# A minibinder against a DUF427 domain-containing protein

The target, a DUF427 domain-containing protein from Alphaproteobacteria: MPTSDADDSGFPKLEGALRSPSNPNHLMVVRPVKRTIRVHVGGILIAQTQKALRVMEMGKSLYDPAIYVPATDVLATLDPVDKSTHCPLKGDASYVTFNGEEIGWTYDRPLEVSSQLAGHFAFWPDKIRITEGD

The starting binder, 68 residues long: MIKKFEEYKNLEFEEDNKIAVVSVRDIEKSDGTEYLRVTFAVKDDDGEYVNMSVLFRLDSNEVEIEIN

In silico complex, binder last:
Amino acid sequence: MPTSDADDSGFPKLEGALRSPSNPNHLMVVRPVKRTIRVHVGGILIAQTQKALRVMEMGKSLYDPAIYVPATDVLATLDPVDKSTHCPLKGDASYVTFNGEEIGWTYDRPLEVSSQLAGHFAFWPDKIRITEGD
Amino acid sequence: MIKKFEEYKNLEFEEDNKIAVVSVRDIEKSDGTEYLRVTFAVKDDDGEYVNMSVLFRLDSNEVEIEIN
């Protein structure tokens, strides 16, 4: 039985938290959303799923929780944008448009610690409407 | 003390070990609402740590902040 509860960085081990390799205070917890998620742009339903993930994250700042929707449950055609960003916890993201407007992103190359986000889209909250329930 | 999430949404943590996450756990309040509570220590201007918690609801995207 180990007598030390600290990891190699000197920070306490945190069960259920997924931590950035470069900053252990940058972390997220990912939970299944039990209720149905629907995503609309204007009046158009673009995704519906019973298998969404809620990502609850803190890092450089406190982040709003984000809903991730399996790509297989996206009903609309989403077009790629020539834009990529890097997250030290989640990996490399690319971005997508609907009707010419950037509405969301996906992690094309998630870090291993974030591999469960593969094949999911998340959306800018000011570009879409999410409902949770029923 | 509970504060609205909007007061802390743009709060930036300093880079120099002034913050440490000390616990992550699920909790249930007396009304049955379930949360993920992340507790962390923030070093104040006097060099003393103050505990602060972020409570993420598990049935919505709502967030609460507690400061000791």

The site centres on the target's strand residues Leu27, Val29, Met56 and Met58. Around them lie Leu14, Asn25, a loop running from Gly59 to Pro65, and the charged Arg31 and Arg54. The binder meets this surface with its strands, its loops and its first helix.

All structures and binding outcomes here are computed, not measured. Each trial makes its substitutions in the incumbent, the best binder so far, and is compared with it.

## The binder's strands and the loop facing target Lys60

Trial 1 is Val42→Tyr, in strand 3, where the valine has no lasting contact with the target. The substitution is predicted to be beneficial and enters the incumbent. Tyrosine does not engage the target either, and binder Val21 loses touch with target Met58. The contacts do not explain the gain, which may arise within the binder's own fold.

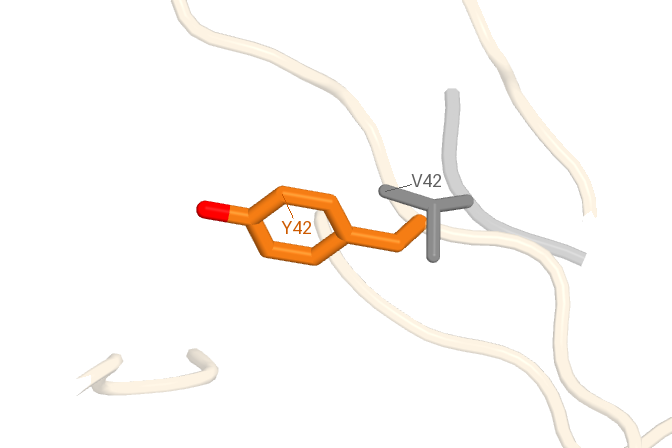
Val42→Tyr, with no target residue near enough to draw; close-ups show old side chains in gray, new ones in orange and target residues in blue. These views use one predicted model apiece and draw its polar contacts as dashes; the description keeps to bonds found in a majority of the models.

Trial 2 pairs Phe13→His with Phe40→Leu. Phe13 lies along target Lys60, Ser61 and Leu62, with a backbone-to-backbone hydrogen bond to Lys60, while Phe40 in strand 3 rests on target Met58 and Leu62. The pair is predicted to be harmful. His13 only grazes target Lys60, and Leu40 keeps Met58 but not Leu62. Uncovering that leucine may be costly, though either substitution could be responsible.

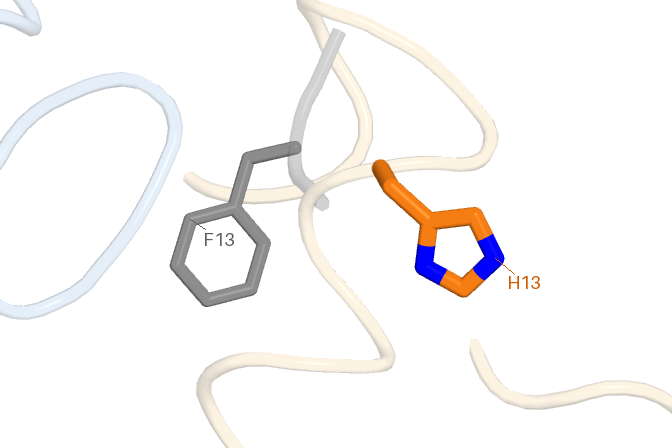
Phe13→His, with the old binder laid onto the new pose and no target residue close enough to draw.

Trial 3 makes Val38→Ile in strand 3, where the valine just brushes target Met58. The change is predicted to be neutral and is not kept. Isoleucine sits more fully against the methionine, but its extra carbon apparently adds little.

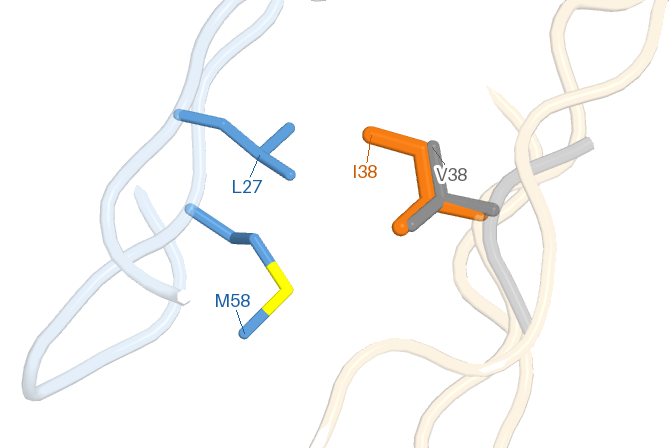
Val38→Ile beside target Leu27 and Met58.

Trial 4 combines Ser23→Ala in strand 2 with Thr39→Ile in strand 3. The serine skims target Leu14, and the threonine has no regular partner on the target. Together they are predicted to be harmless, without displacing the incumbent. Ala23 still skims the leucine and Ile39 stays clear, so neither lost hydroxyl seems important to the interface.

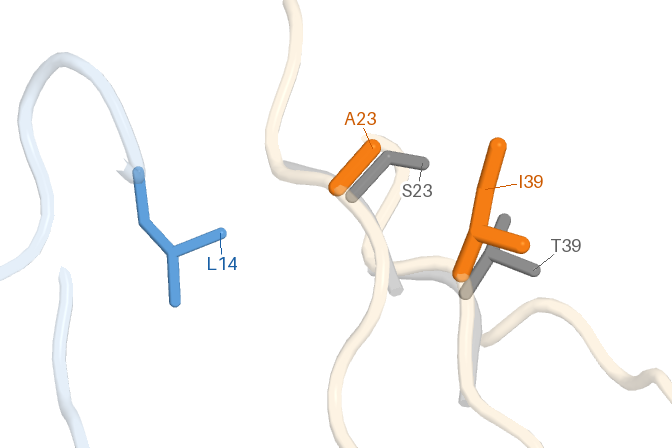
Ser23→Ala and Thr39→Ile, with target Leu14.

Trial 5 takes Phe13→His alone, replacing the ring that lies along target Lys60, Ser61 and Leu62. The result is a large predicted loss. His13 holds no lasting contact, and the backbone bond disappears, although binder Glu12 now meets target Lys60. The smaller, more polar ring probably cannot seat this loop as phenylalanine does. Why trial 2 suffers less is unclear.

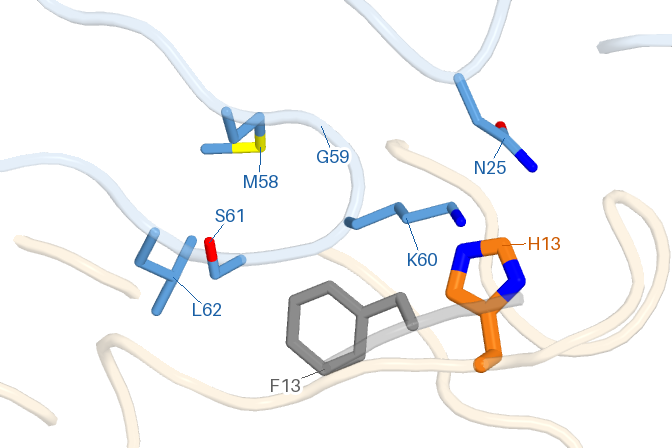
Phe13→His near target Met58, Lys60, Ser61 and Leu62.

Trial 6 reverses a charge in the same loop with Glu14→Lys, where the glutamate makes no consistent target contact. This is predicted to be neutral, and Glu14 stays. The lysine also finds no partner, which may be why the charge matters little in this design.

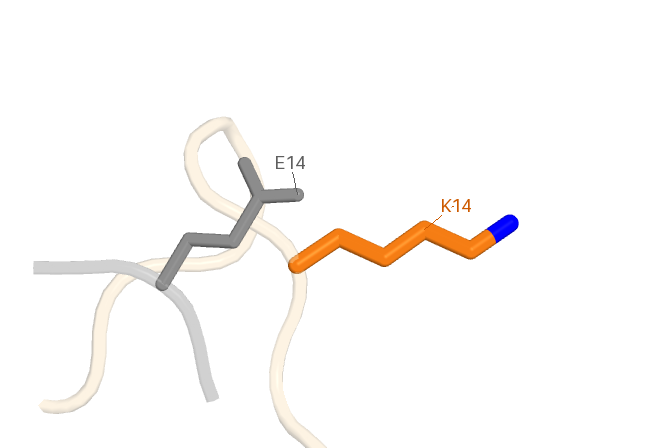
Glu14→Lys, with the old binder laid onto the new pose and no target residue within drawing range.

## Around target Asn25, Met58 and Leu62

Trial 7 brings together Ile19→Tyr in strand 2 and Val54→Ala in strand 4. Ile19 hydrogen-bonds through its backbone to target Asn25, and Val54 touches target Leu62. The pair is predicted to be helpful, and both join Tyr42 in the incumbent. Tyr19 lies against target Asn25 and Met58 and hydrogen-bonds to the backbones of Asn25 and Gly59, while Ala54 still reaches Leu62. Binder Phe13 gives up its backbone bond, and binder Phe40 its contact with target Leu62. The tyrosine's new interactions are a plausible source of the gain, but this trial cannot divide the credit.

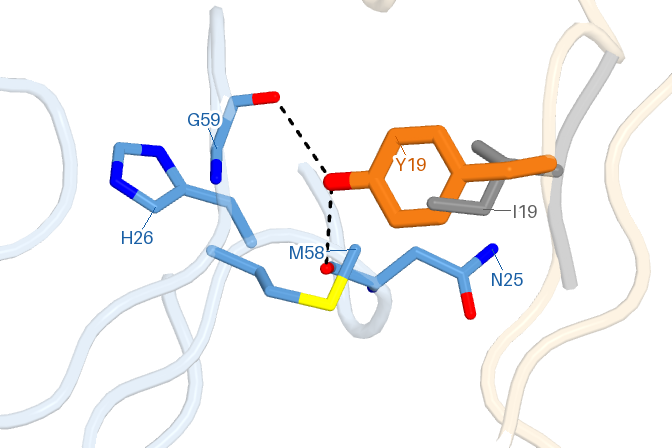
Ile19→Tyr among target Asn25, His26, Met58 and Gly59.

Trial 8 joins Phe5→Leu in helix 1 to Arg57→Lys in strand 4. Phe5 leans on target Leu62 and Asp64, whereas Arg57 only brushes target Arg54 and Met56. The combination is predicted to be deleterious. Leu5 falls away from the target, and Lys57 remains marginal. The missing ring is the more visible change, though its effect is not isolated.

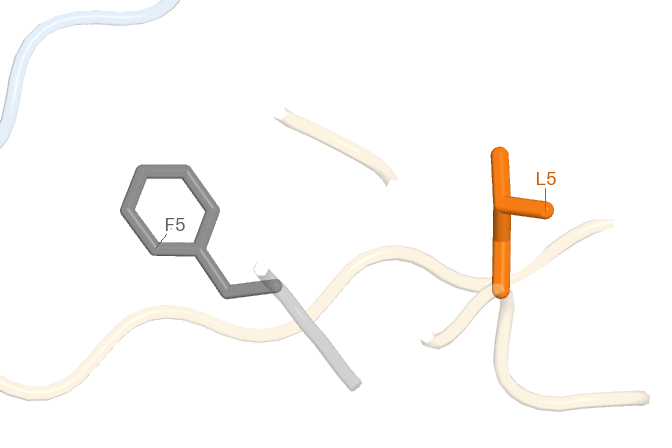
Phe5→Leu, with the old binder laid onto the new pose and no target residue near enough to show.

Trial 9 repeats Glu14→Lys in the current incumbent, where the glutamate touches target Lys60. The substitution is predicted to be harmful. Lys14 makes no such contact, although binder Phe13 regains its backbone bond. A positive charge is probably unwelcome beside the target's lysine. Read with trial 6, this suggests that the charge matters only once the residue lies close to the target.

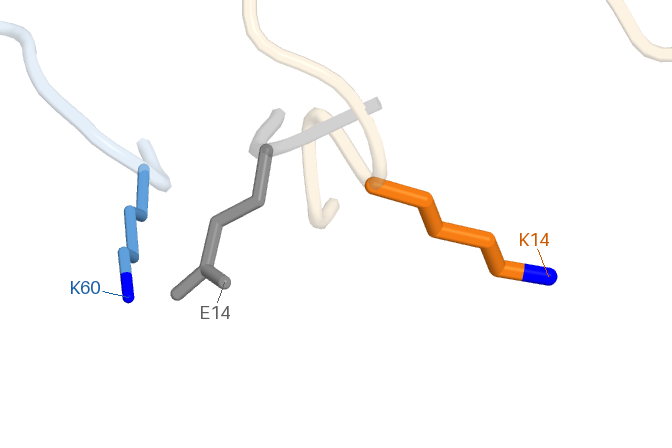
Glu14→Lys beside target Lys60.

Trial 10 is Val21→Phe in strand 2. The valine nestles against target Leu14, Asn25 and Leu27, and its backbone hydrogen-bonds to Asn25. A predicted loss follows. Phe21 keeps those neighbours and adds target Met58, but the hydrogen bond goes, and binder Phe13 parts from target Met58 and Leu62. The larger ring may crowd a space that valine already fills.

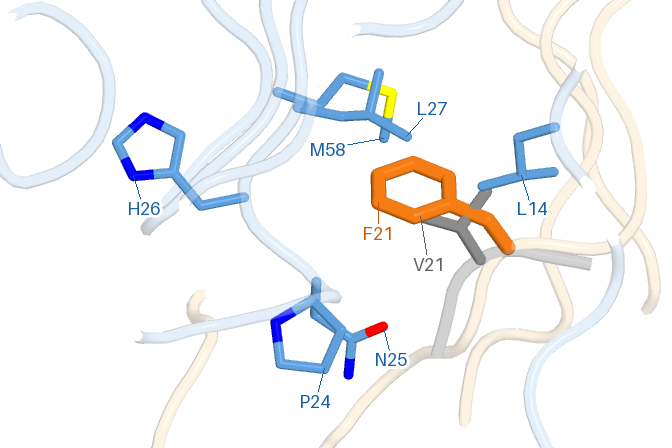
Val21→Phe among target Leu14, Asn25, Leu27 and Met58.

Trial 11, Tyr19→Phe, removes just the hydroxyl from a residue that contacts target Asn25 and Met58 and bonds to the backbones of Asn25 and Gly59. It is predicted to be deleterious. Phe19 retains the ring contacts but neither hydrogen bond. This isolates the hydroxyl, which likely helps by satisfying polar backbone groups beside a hydrophobic patch.

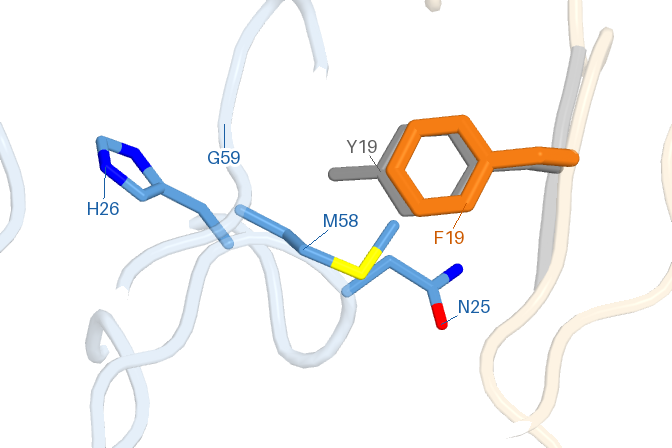
Tyr19→Phe with target Asn25, His26, Met58 and Gly59.

Trial 12 moves the tyrosine one place along with Tyr19→Gly and Ala20→Tyr. Tyr19 spans target Asn25, Met58 and Gly59, while Ala20 grazes Asn25. The move is predicted to be harmful. Gly19 offers only a backbone bond to target Asn25, and Tyr20 reaches a different patch, target Pro2, Phe11 and Pro12. Neighbouring side chains on a strand point opposite ways, so the new ring probably cannot stand in for the old.

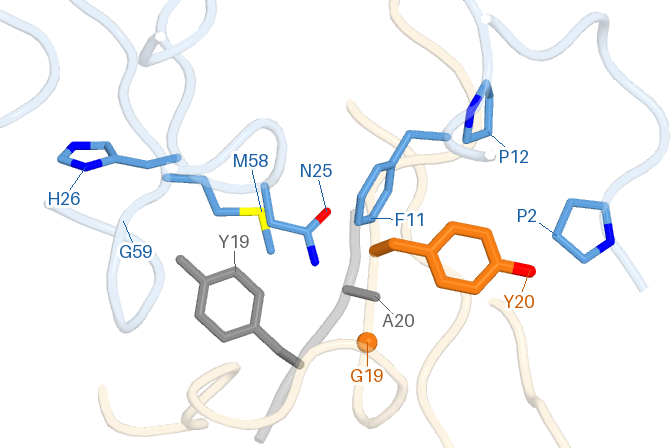
Tyr19→Gly and Ala20→Tyr, with target Pro2, Phe11, Pro12, Asn25, Met58 and Gly59.

## Across the target's strands and their rim

Trial 13 makes Leu36→Ile in strand 3 and Ala54→Ile in strand 4. Leu36 covers target Val29 and Met56, and Ala54 meets target Leu62. The outcome is a predicted loss. Ile36 keeps the same partners and Ile54 adds target Met58, while binder Glu14 leaves target Lys60. The contacts offer no clear explanation, though altered branching or added bulk could fit less well.

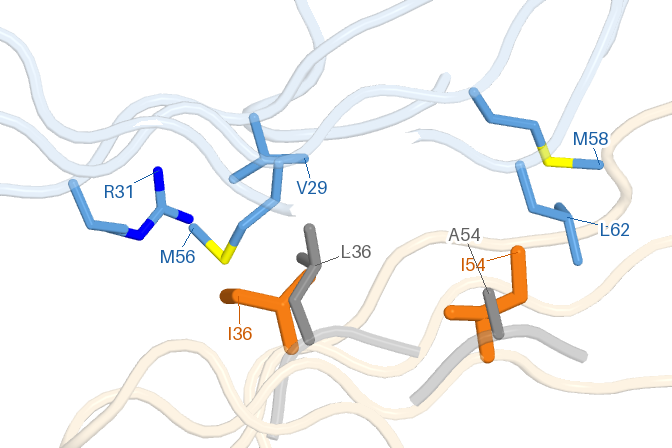
Leu36→Ile and Ala54→Ile against target Val29, Arg31, Met56, Met58 and Leu62.

Trial 14 trims strand 2 with Tyr19→Gly and Val24→Ala. The tyrosine engages target Asn25, Met58 and Gly59, and the valine rests on target Leu14. The pair is predicted to be strongly deleterious. Gly19 and Ala24 make only glancing contact, and binder Val21 loses its hold on target Asn25, hydrogen bond included. Shrinking both side chains probably loosens the whole strand.

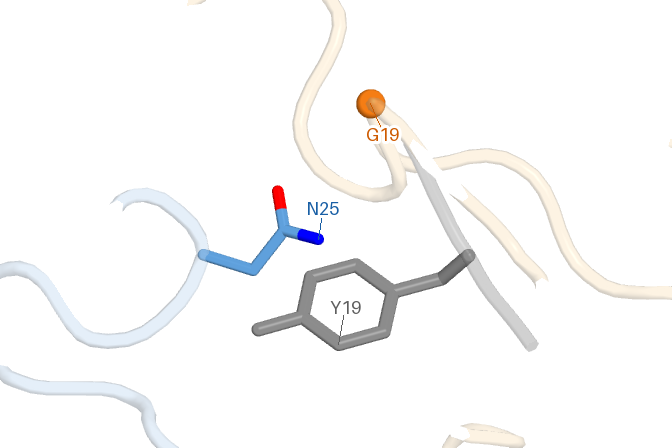
Tyr19→Gly near target Asn25, with the old binder laid onto the new pose.

Trial 15 alters the loop after strand 4 with Leu58→Tyr and Asn61→Leu. Binder Leu58 touches target Met56 and bonds through its backbone to target Arg54. Binder Asn61 also hydrogen-bonds to that arginine and lies against target Pro65 and Ile67. The predicted loss is large. Tyr58 preserves the leucine's interactions and adds target Arg31, while Leu61 keeps the nonpolar contacts but not the hydrogen bond. Depriving the arginine of a polar partner is a likely cost, though the bulkier tyrosine may contribute.

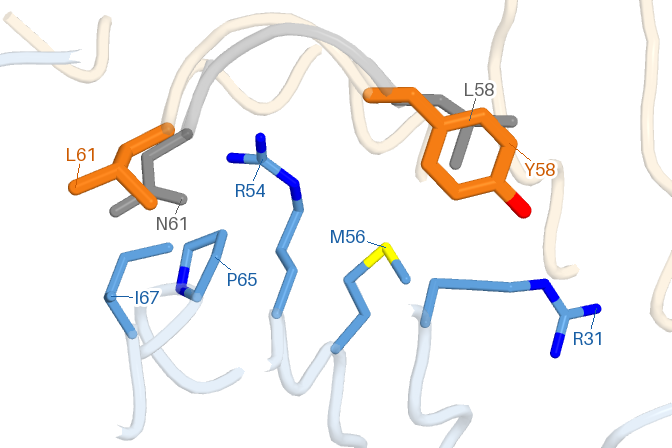
Asn61→Leu and Leu58→Tyr, with target Arg31, Arg54, Met56, Pro65 and Ile67.

Trial 16 combines Val24→Ala, at the contact with target Leu14, and Arg57→Lys, at the fringe of target Arg54 and Met56. This is predicted to be harmful. Both new residues keep the old partners, so the contacts leave the result unexplained. Alanine may cover the leucine less well, but the lysine is also present in the predicted loss of trial 8.

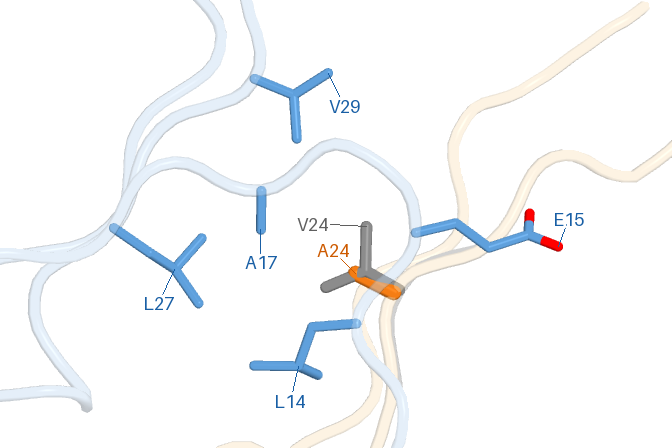
Val24→Ala near target Leu14, Glu15, Ala17, Leu27 and Val29.

Trial 17 pairs Phe13→Leu with Val21→Gln. Phe13 now touches target Met58 as well as Lys60, Ser61 and Leu62, and Val21 sits against target Leu14, Asn25 and Leu27. The substitutions are predicted to be deleterious. The binder shifts on the target: Leu13 loses target Leu62, Gln21 bonds to the backbone of target Ser9, and binder Tyr19 leaves target Asn25 and Met58. A polar amide may suit the leucine patch poorly, but the two effects cannot be separated.

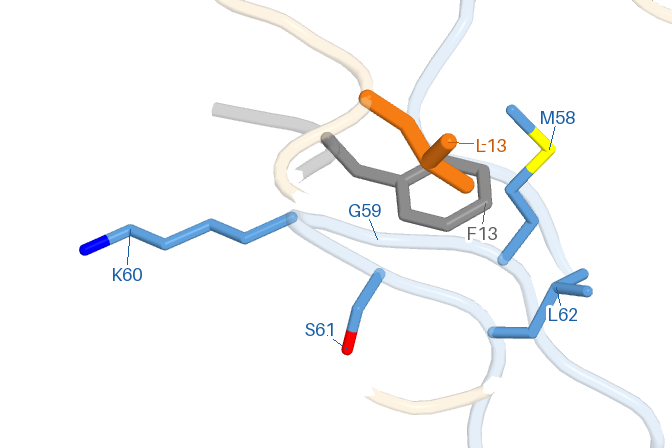
Phe13→Leu beside target Met58, Gly59, Lys60, Ser61 and Leu62.

Trial 18 makes Phe5→Tyr and Leu36→Glu. Phe5 contacts target Leu62 and Asp64, and Leu36 lies over target Val29 and Met56. The pair is predicted to be severely harmful. The binder can no longer be placed reliably, so no new contacts can be read. Burying a carboxylate against nonpolar side chains is a plausible cause, although the tyrosine is not tested alone.

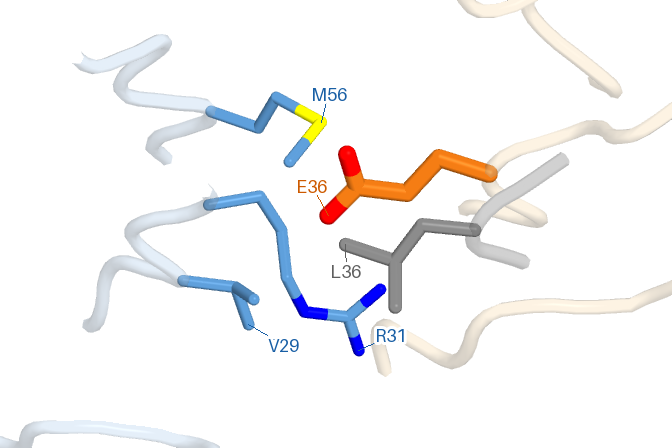
Leu36→Glu with target Val29, Arg31 and Met56, the variant laid onto the earlier design's pose.

Trial 19 is Ala20→Gly in strand 2, where the alanine lightly touches target Asn25. It brings a predicted loss. Glycine makes the same faint contact, but binder Val21 no longer rests against target Asn25, and binder Glu14 leaves target Lys60. Glycine's flexibility may unsettle the strand carrying Tyr19 and Val21.

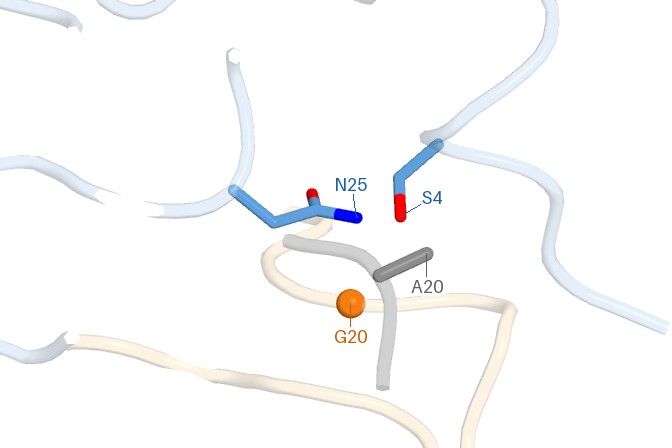
Ala20→Gly near target Ser4 and Asn25.

## The complex and the target's preferences

The best design overall is that of trial 7, carrying Val42→Tyr, Ile19→Tyr and Val54→Ala. It shows a large predicted gain over the start, with a confidently modelled interface.

Its sequence: MIKKFEEYKNLEFEEDNKYAVVSVRDIEKSDGTEYLRVTFAYKDDDGEYVNMSALFRLDSNEVEIEIN

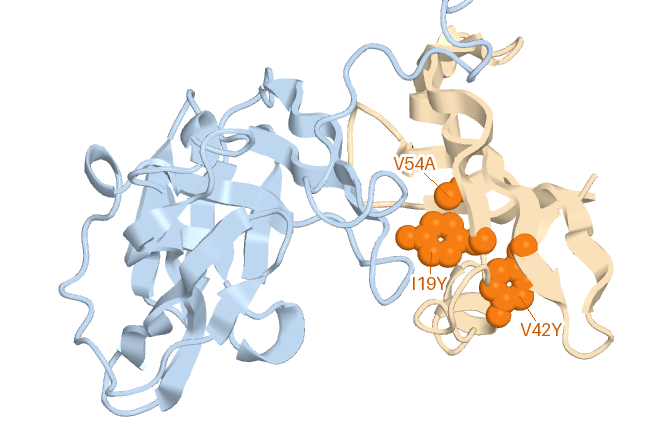
The whole final complex, with the target pale blue, the binder pale orange and side chains that differ from the start as orange spheres.

The predictions favor a fitted hydrophobic face with polar partners at its edges. Single substitutions give the clearest guidance on the binder: phenylalanine at 13 along the target's Lys60 loop, tyrosine at 19 to reach the backbone of target Asn25 and Gly59, and compact valine at 21 against target Leu14 and Leu27. They also favor alanine over glycine at 20, glutamate over lysine at 14 when it meets target Lys60, and tyrosine at 42, away from the interface.

Paired substitutions suggest, less firmly, keeping binder Leu36 over target Val29 and Met56, binder Phe5 and Ala54 at target Leu62, binder Phe40 at target Met58, binder Val24 at target Leu14, and binder Asn61 as a partner for target Arg54. The modelled salt bridges from binder Lys9 to target Asp64 and binder Asp26 to target Arg31 remain untested, as does binder Phe56 over target Met56, Leu62 and Pro65.

The predictions disfavor histidine at binder position 13, glycine at 19 or 20, and probably charged or polar side chains on the hydrophobic patches. They also give no reason to add bulk for its own sake, since larger residues at binder positions 21, 38, 54 and 58 all add contact in designs with no predicted gain.